# Mutations in a minibinder against an Acanthamoeba EF-hand protein

The target is an EF hand domain containing protein from Acanthamoeba castellanii.

Target sequence: MATSEEEVKECFKVFDTDNDSKIAISEIGLVIRALGKAPLQKEIEAIEAEAGGDGVVDFAQFMNFYRRKFRRPQDLEKEMREAFRALDATGNGIISSADLRMLLGSLGEPLESEDVESLLRAVSVDAEGNLSYEQLVDMLSGLAK

Starting binder sequence: RKYFKMMKKIEKSPVTERSFKRASYIFKAAVASVDFGDIDNLIYILKFLILFLKVRKKYKEAN

Here is the predicted structure of the unmutated complex.
Amino acid sequence: MATSEEEVKECFKVFDTDNDSKIAISEIGLVIRALGKAPLQKEIEAIEAEAGGDGVVDFAQFMNFYRRKFRRPQDLEKEMREAFRALDATGNGIISSADLRMLLGSLGEPLESEDVESLLRAVSVDAEGNLSYEQLVDMLSGLAK
Amino acid sequence: RKYFKMMKKIEKSPVTERSFKRASYIFKAAVASVDFGDIDNLIYILKFLILFLKVRKKYKEAN
């Protein structure tokens, strides 16, 4: 669905913390991504440099950047499924909750065990401890809409 | 990493309607920024999802 200018203005306004119809140049990329486009990091860096690198832009300046053509939006759901499928040894669209817990413990930012369990309670886990990772894809894509 | 820090700041404070709208947009931006071809990024975005669900739970409990 095409994003309306009213939806763009609403998002812009959320990041206009001073209520002066301007946002920080450092937030241009965030707002563009929140509105459904997927600029490359290099494209965002070029926009920030063009805007002055440090400071603010008003809504008209933001719209000039937002209306640009970026590389075609990636199919994020397909990419998510491919990533989960690489973990799926059986090829059946499932992962074990035990493996998910182990993966979530593997990066440097610690999570409380209760936080991991709250995710597992938000998805349907069968009697054997397995879950359809399609549920995770749906959550990631649905909450990002 | 910038988006995760922003979300943690929101999670540390009472979650208002405005700050929840910010959190929702930040999460959307974070998902759009991820290269899913890298397993470390998949783990990262799942941790981000957990943090966002925590923010949403605080918002619902306050409202």
């Amino acid at each position: 669905m095409a994003t309306s200018e009213e939806e763009v203005k609403e998002c812009f306004k959320v990041f206009d913390t001073d209520n002066d119809s301007k946002i920080a140049i450092s937030e241009i990329g965030l707002v563009i991504r929140a509105l459904g486009k997927a600029p490359l990091q290099k494209e965002i860096e070029a926009i920030e440099a063009e805007a002055g690198g440090d400071g603010v832009v008003d809504f008209a300046q933001f719209m000039n950047f937002y209306r640009r053509k970026f590389r075609r939006p990636q199919d994020l759901e397909k990419e998510m499924r491919e990533a989960f499928r690489a973990l799926d040894a059986t090829g059946n669209g499932i992962i074990s909750s035990a493996d998910l817990r182990m993966l979530l413990g593997s990066l440097g930012e610690p999570l409380e065990s209760e936080d991991v369990e709250s995710l597992l309670r938000a998805v349907s886990v069968d009697a054997e401890g397995n879950l359809s990772y399609e549920q995770l894809v749906d959550m990631l894509s649905g909450l990002a809409k | 990493r910038k988006y995760f820090k922003m979300m943690k700041k929101i999670e540390k404070s009472p979650v208002t309607e405005r700050s929840f709208k910010r959190a929702s947009y930040i999460f959307k931006a974070a998902v759009a920024s991820v290269d899913f071809g890298d397993i470390d990024n998949l783990i990262y975005i799942l941790k981000f999802l957990i943090l966002f669900l925590k923010v949403r739970k605080k918002y619902k409990e306050a409202n």

All structures, and all verdicts on whether a mutation strengthens, weakens or preserves binding, are computed rather than measured.

## 1. Y3N/R22K/F52W

Y3N/R22K/F52W raises the binder's predicted affinity. In helix 1, Tyr3 lies against target Leu30 and hydrogen-bonds to Arg33, whereas Asn3 only grazes Leu30. Lys22 in helix 2 keeps the arginine's contacts with target Val14 and Phe15, and Trp52 in helix 3 still meets target Leu143. Binder Phe27 also reaches target Leu140. This round cannot apportion the gain, and all three mutations are carried forward.

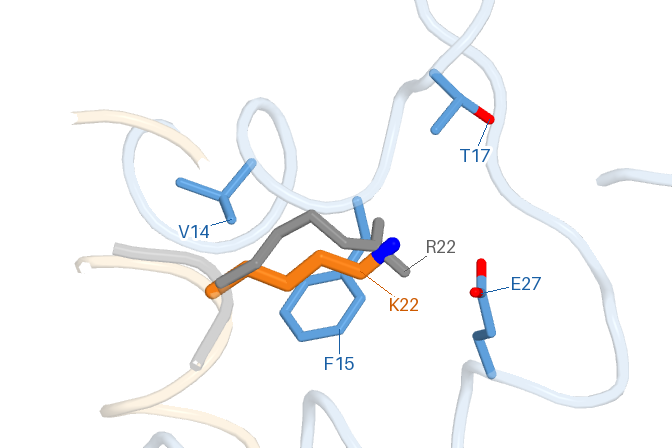
R22K beside target Val14 and Phe15, with the old side chain in gray, the new one in orange and target residues in blue. These views use one predicted model apiece and draw its polar contacts as dashes; the discussion ignores those that don't recur across predictions.

## 2. M6L/L42F/L49I

Applied to the best design so far, M6L/L42F/L49I yields a much looser predicted binder and is dropped. Leu6 nearly loses the methionine's contact with target Leu30. In helix 3, Phe42 keeps target Ala83 and Phe84 and adds Leu87. Leu49 spans target Leu119, Met139 and Leu140, but Ile49 retains only Leu140. Branching near the backbone may shorten its reach, although the bulkier ring at 42 could also be responsible.

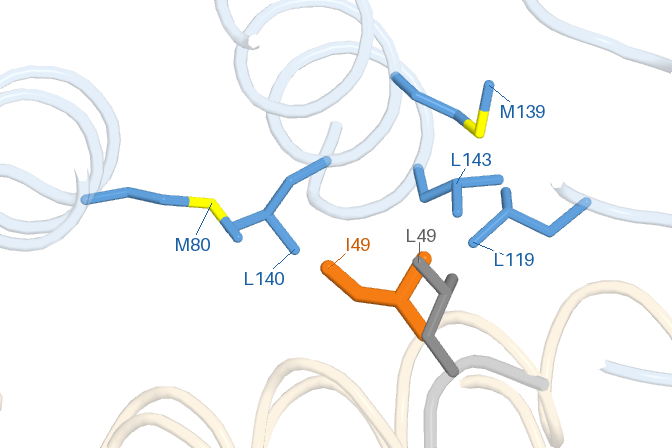
L49I with target Leu119, Met139 and Leu140.

## 3. M6N

With M6N, the binder is expected to bind about as strongly as the best design so far. Met6 rests on target Leu30, while the shorter, polar Asn6 makes no lasting contact. That contact therefore seems dispensable, which points to position 42 or 49 as the likelier cause of the loss in round 2. Met6 stays.

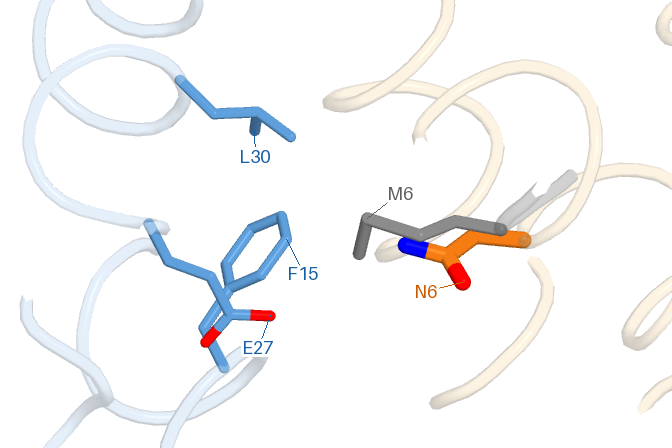
M6N near target Phe15, Glu27 and Leu30.

## 4. K47I/R56S

K47I/R56S sharply lowers predicted affinity and is discarded. Lys47 in helix 3 lays its hydrocarbon stem against target Leu104 and Leu111 and hydrogen-bonds to the backbone of Leu104 and Leu107. Ile47 has no amine to donate those bonds and keeps only Leu111. Neither Arg56 nor Ser56 holds a contact with the target, so losing the lysine is the more plausible cause.

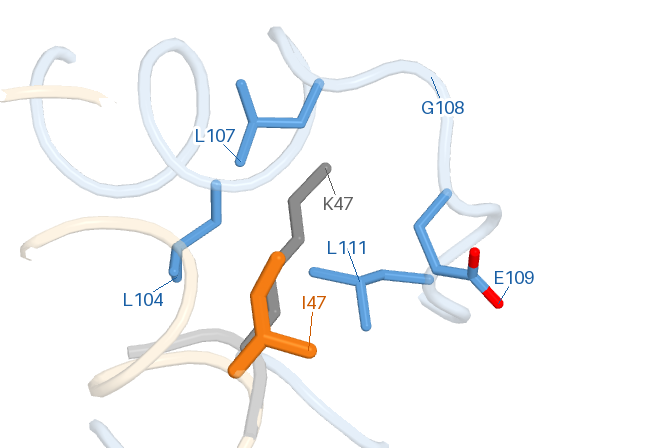
K47I with target Leu104, Leu107 and Leu111.

## 5. K28G/K47L/I50L

K28G/K47L/I50L yields a far weaker predicted binder and is not kept. The complex cannot be modelled with confidence, so the new contacts are unknown. Before mutation, Lys28 in helix 2 touches target Ala34, Ala144 and Lys145, and Ile50 in helix 3 meets target Leu104, Asp115 and Leu119. Glycine removes a side chain and tends to destabilize helices, while Leu47 again lacks the amine. Any of the three mutations could contribute.

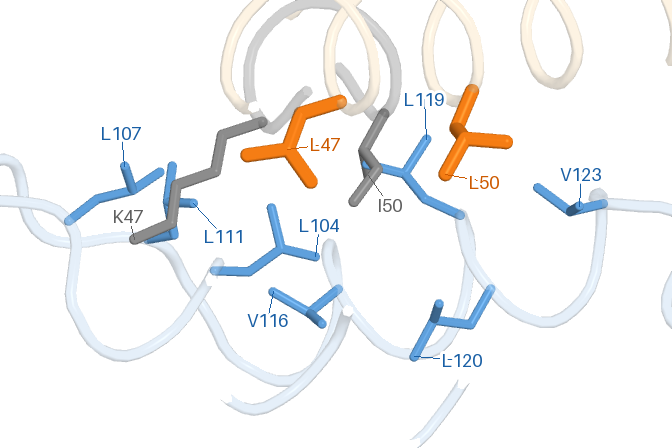
K47L and I50L with target Leu104, Leu111 and Leu119.

## 6. L46W

If the binder carries L46W, it is predicted to bind much less strongly. Leu46 in helix 3 sits against target Phe84. Trp46 instead reaches target Leu100, Leu104, Leu119 and Leu136, but binder Lys47 loses its packing against Leu104 and binder Leu49 loses Leu140. The large ring probably disturbs its neighbors' fit in this hydrophobic pocket. Leu46 is retained.

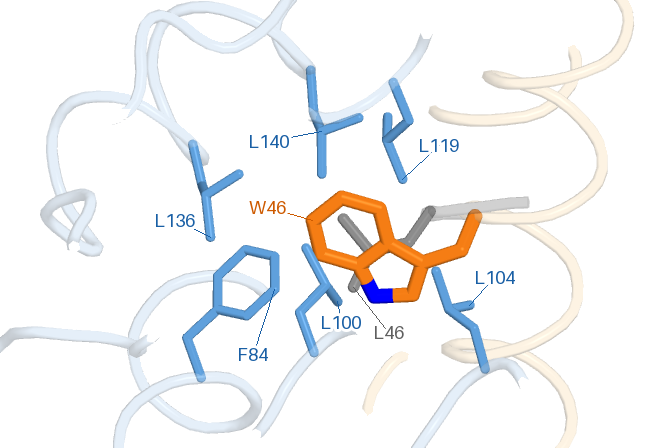
L46W among target Phe84, Leu100, Leu104, Leu119 and Leu136.

## 7. R18K

R18K leaves predicted affinity essentially unchanged. Arg18 in helix 2 hydrogen-bonds to the backbone of target Val14 and Asp16. Lys18 keeps the bond to Asp16 and leans against Val14. Either long, positive side chain appears able to serve these backbone carbonyls, and Arg18 remains.

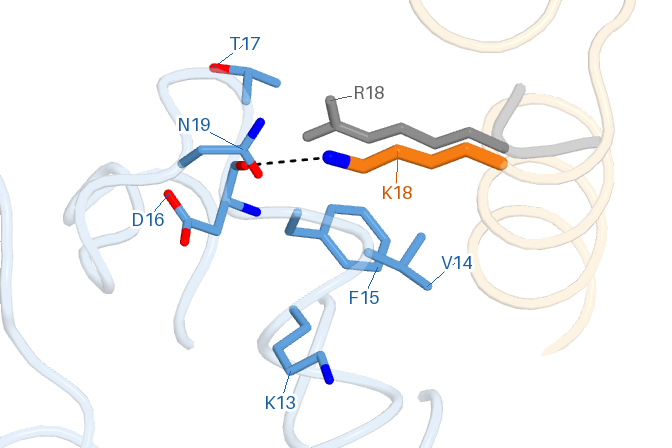
R18K beside target Val14 and Asp16.

## 8. A32V/L46A

A32V/L46A, applied to the best design so far, gives a looser predicted binder and is set aside. Ala32 in helix 2 only brushes target Arg33 and Leu76. Val32 meets target Ala38, and binder Ala29 loses target Leu30. Ala46 gives up Phe84 and scarcely reaches Leu104 on the target. An underfilled pocket is a reasonable explanation, though the valine may share the responsibility.

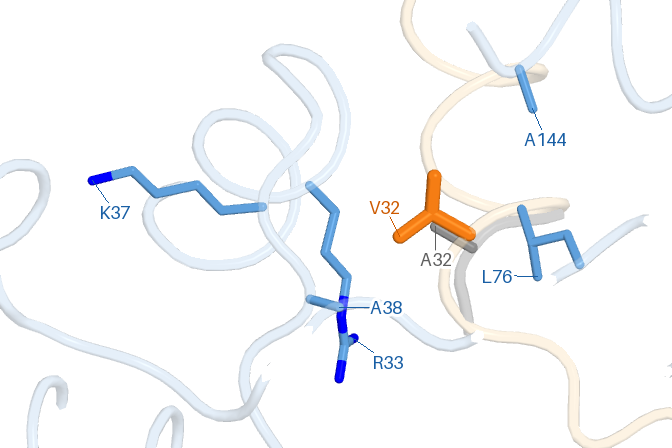
A32V near target Arg33, Ala38 and Leu76.

## 9. K2R/W52F

With K2R/W52F, the binder is expected to bind more strongly, and this becomes the best design so far. Arg2 in helix 1 keeps the lysine's hydrogen bond to the backbone of target Ser26 and adds one to its side chain. Phe52, the starting residue, touches target Leu143 just as tryptophan does. The added bond is a possible source of the gain, but the two mutations are not separated here.

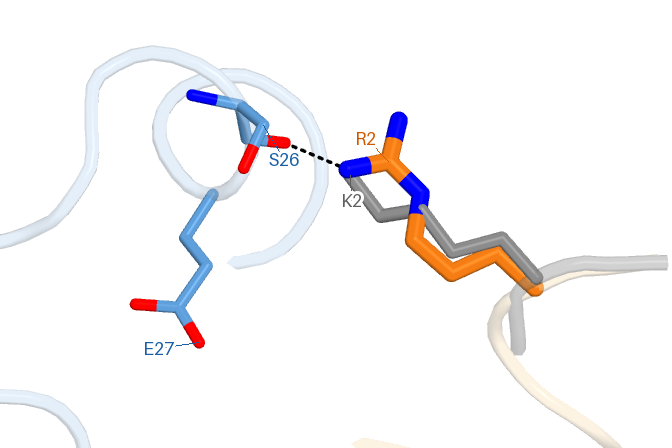
K2R beside target Ser26 and Glu27.

## 10. N3Y

N3Y lowers predicted affinity, so Asn3 stays. Where asparagine hardly meets target Leu30, the restored tyrosine lies against it and hydrogen-bonds to target Arg33. These added contacts do not explain the loss. The reversal does test position 3 alone, however, and suggests that Y3N contributed to the gain in round 1.

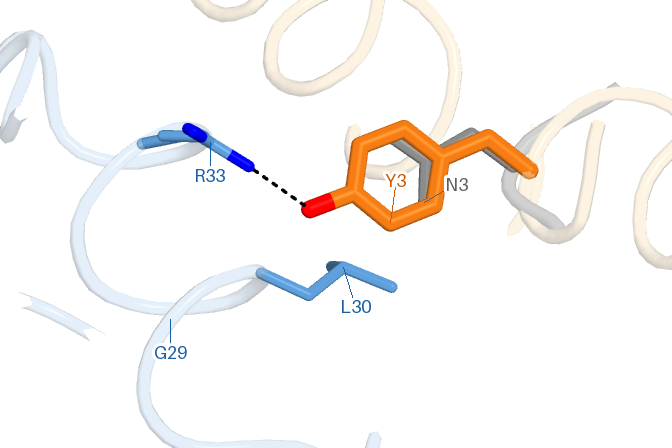
N3Y with target Leu30 and Arg33.

## 11. S24A

S24A yields a binder predicted to be equivalent to the best design so far. Neither serine nor alanine at this helix 2 position makes a persistent contact with the target. Alanine generally favors helices, but no benefit is apparent, and Ser24 is kept.

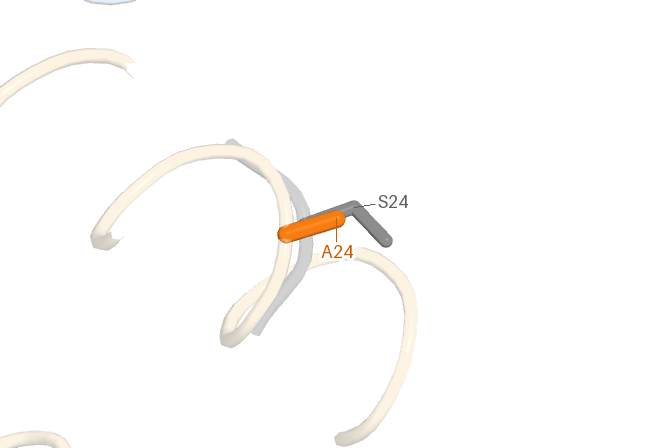
S24A, with no target residue close enough to be drawn.

## 12. I43E/L46Y

If edited by I43E/L46Y, the binder is predicted to bind far less strongly, and both mutations are dropped. Ile43 in helix 3 contacts target Leu103 and Leu107. Glu43 trades Leu107 for a hydrogen bond to Ser106, placing a charge beside nonpolar residues. Tyr46 keeps target Phe84 and adds Leu100, Leu103, Leu104 and Leu136. As with tryptophan, binder Lys47 stops packing against Leu104, and here binder Ile45 also loses target Leu140. Crowding, the new charge or both may account for the result.

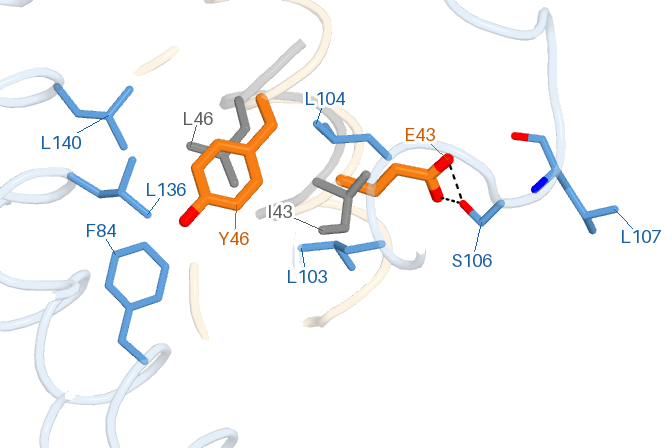
L46Y and I43E with target Phe84, Leu103, Ser106 and Leu107.

## 13. R2K/A62S

R2K/A62S keeps predicted affinity about the same and is not adopted. Lys2 retains the bond to the backbone of target Ser26 but loses the one to its side chain. Position 62, near the end of helix 3, stays clear of the target with either residue. The arginine's extra bond thus seems to matter little, hinting that W52F supplied more of the gain in round 9.

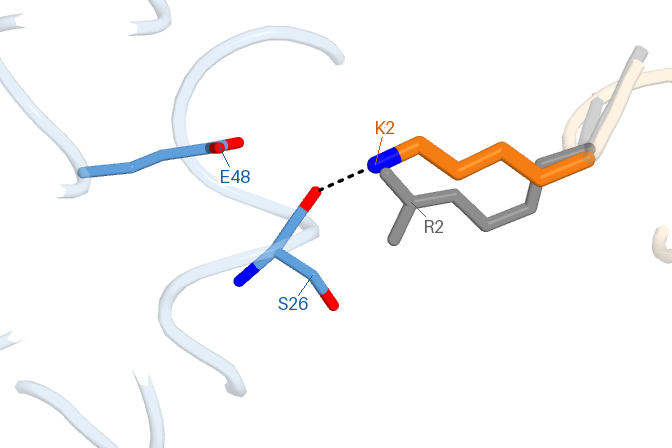
R2K near target Ser26 and Glu48.

## 14. N3L/L42K/I45F

N3L/L42K/I45F yields a much looser predicted binder and is discarded. Leu3 restores packing against target Leu30, and Phe45 in helix 3 touches target Leu140 as isoleucine does. Lys42 hydrogen-bonds to the backbone of target Ala83 and reaches Leu87, but loses Phe84. Binder Leu49 also parts from target Met139. A charge in this hydrophobic patch is a likely cost, though no mutation is isolated.

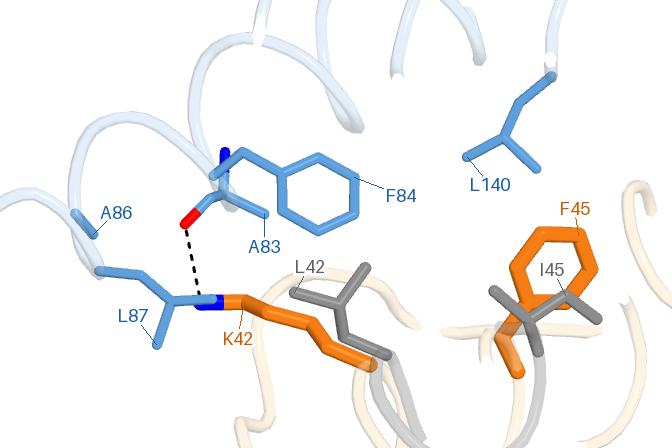
L42K and I45F with target Ala83, Phe84, Leu87 and Leu140.

## 15. F48V

With F48V, the binder is expected to bind more strongly, and the mutation is carried forward. Neither side chain at this helix 3 position stays in contact with the target. Elsewhere, binder Phe4 gains target Leu111, Lys28 bonds to the backbone of target Lys145, and Ile43 shifts from target Leu107 to Leu104. The effect appears indirect, perhaps because the smaller residue lets the binder's helices settle differently.

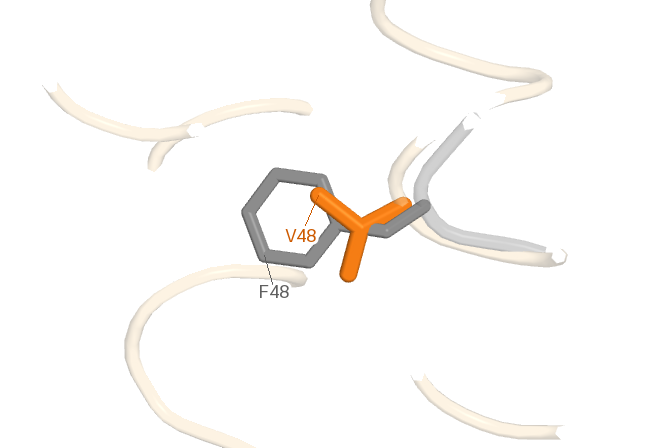
F48V, with no target residue near enough to be shown.

## 16. K8L/V34M/Y44I

K8L/V34M/Y44I lowers predicted affinity and is not kept. Leu8 in helix 1 loses the lysine's faint contacts with target Pro110 and Asp115, and Ile44 in helix 3 loses the tyrosine's contact with target Glu109. In the loop after helix 2, Val34 just grazes target Gln74, while Met34 reaches Glu79 and Met80. Binder Phe36 meanwhile loses Met80, so the methionine may displace a useful contact. The individual effects remain unresolved.

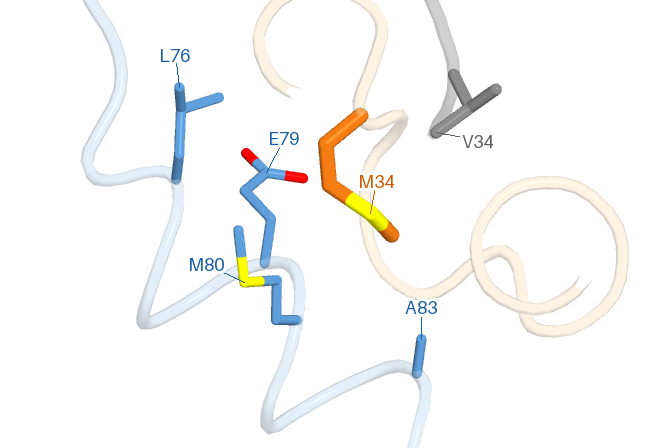
V34M beside target Glu79 and Met80.

## The final design

The best design overall comes from round 15 and differs from the start by K2R/Y3N/R22K/F48V. It is predicted to bind far more strongly than the starting binder, with a confidently modelled interface.

Final binder sequence: RRNFKMMKKIEKSPVTERSFKKASYIFKAAVASVDFGDIDNLIYILKVLILFLKVRKKYKEAN

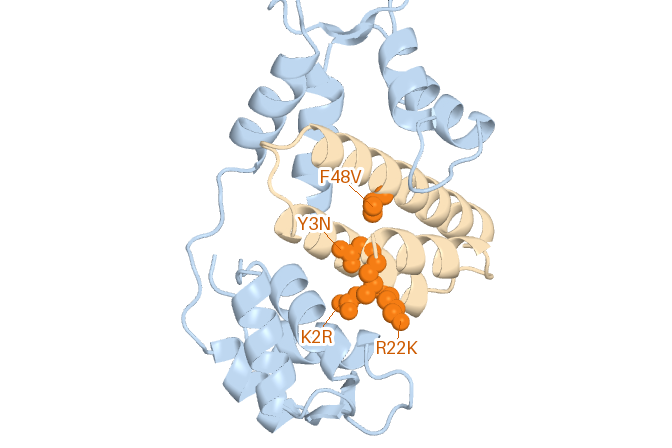
The final complex, with the target in pale blue, the binder in pale orange and side chains that differ from the start as orange spheres.

## What the predictions favor

The predictions favor aliphatic side chains of moderate size along binder helix 3. Leu42 and Leu46 meet target Phe84, Ile43 meets Leu103 and Leu104, Leu49 meets Met139 and Leu140, and Ile50 meets Leu104, Leu111 and Leu119. Lys47 appears to suit the edge of this surface by combining a nonpolar stem with an amine that bonds to the target backbone. Binder Phe52 covers target Leu143, and Lys54 pairs with target Asp115.

On helix 2, Tyr25 and Ile26 cover target Phe15, and Lys21 pairs with target Glu10, though these positions are untested. Binder positions 2 and 18 accept lysine or arginine, and Met6 seems dispensable. Asparagine is preferred to tyrosine at 3, and valine to phenylalanine at 48.

The clearest thing to avoid is a large ring at 46. Designs with charges at 42 or 43, alanine at 46, isoleucine at 49 or an aliphatic residue at 47 also fare poorly, although each carries other mutations. Added contacts alone are an unreliable guide to predicted affinity for this target.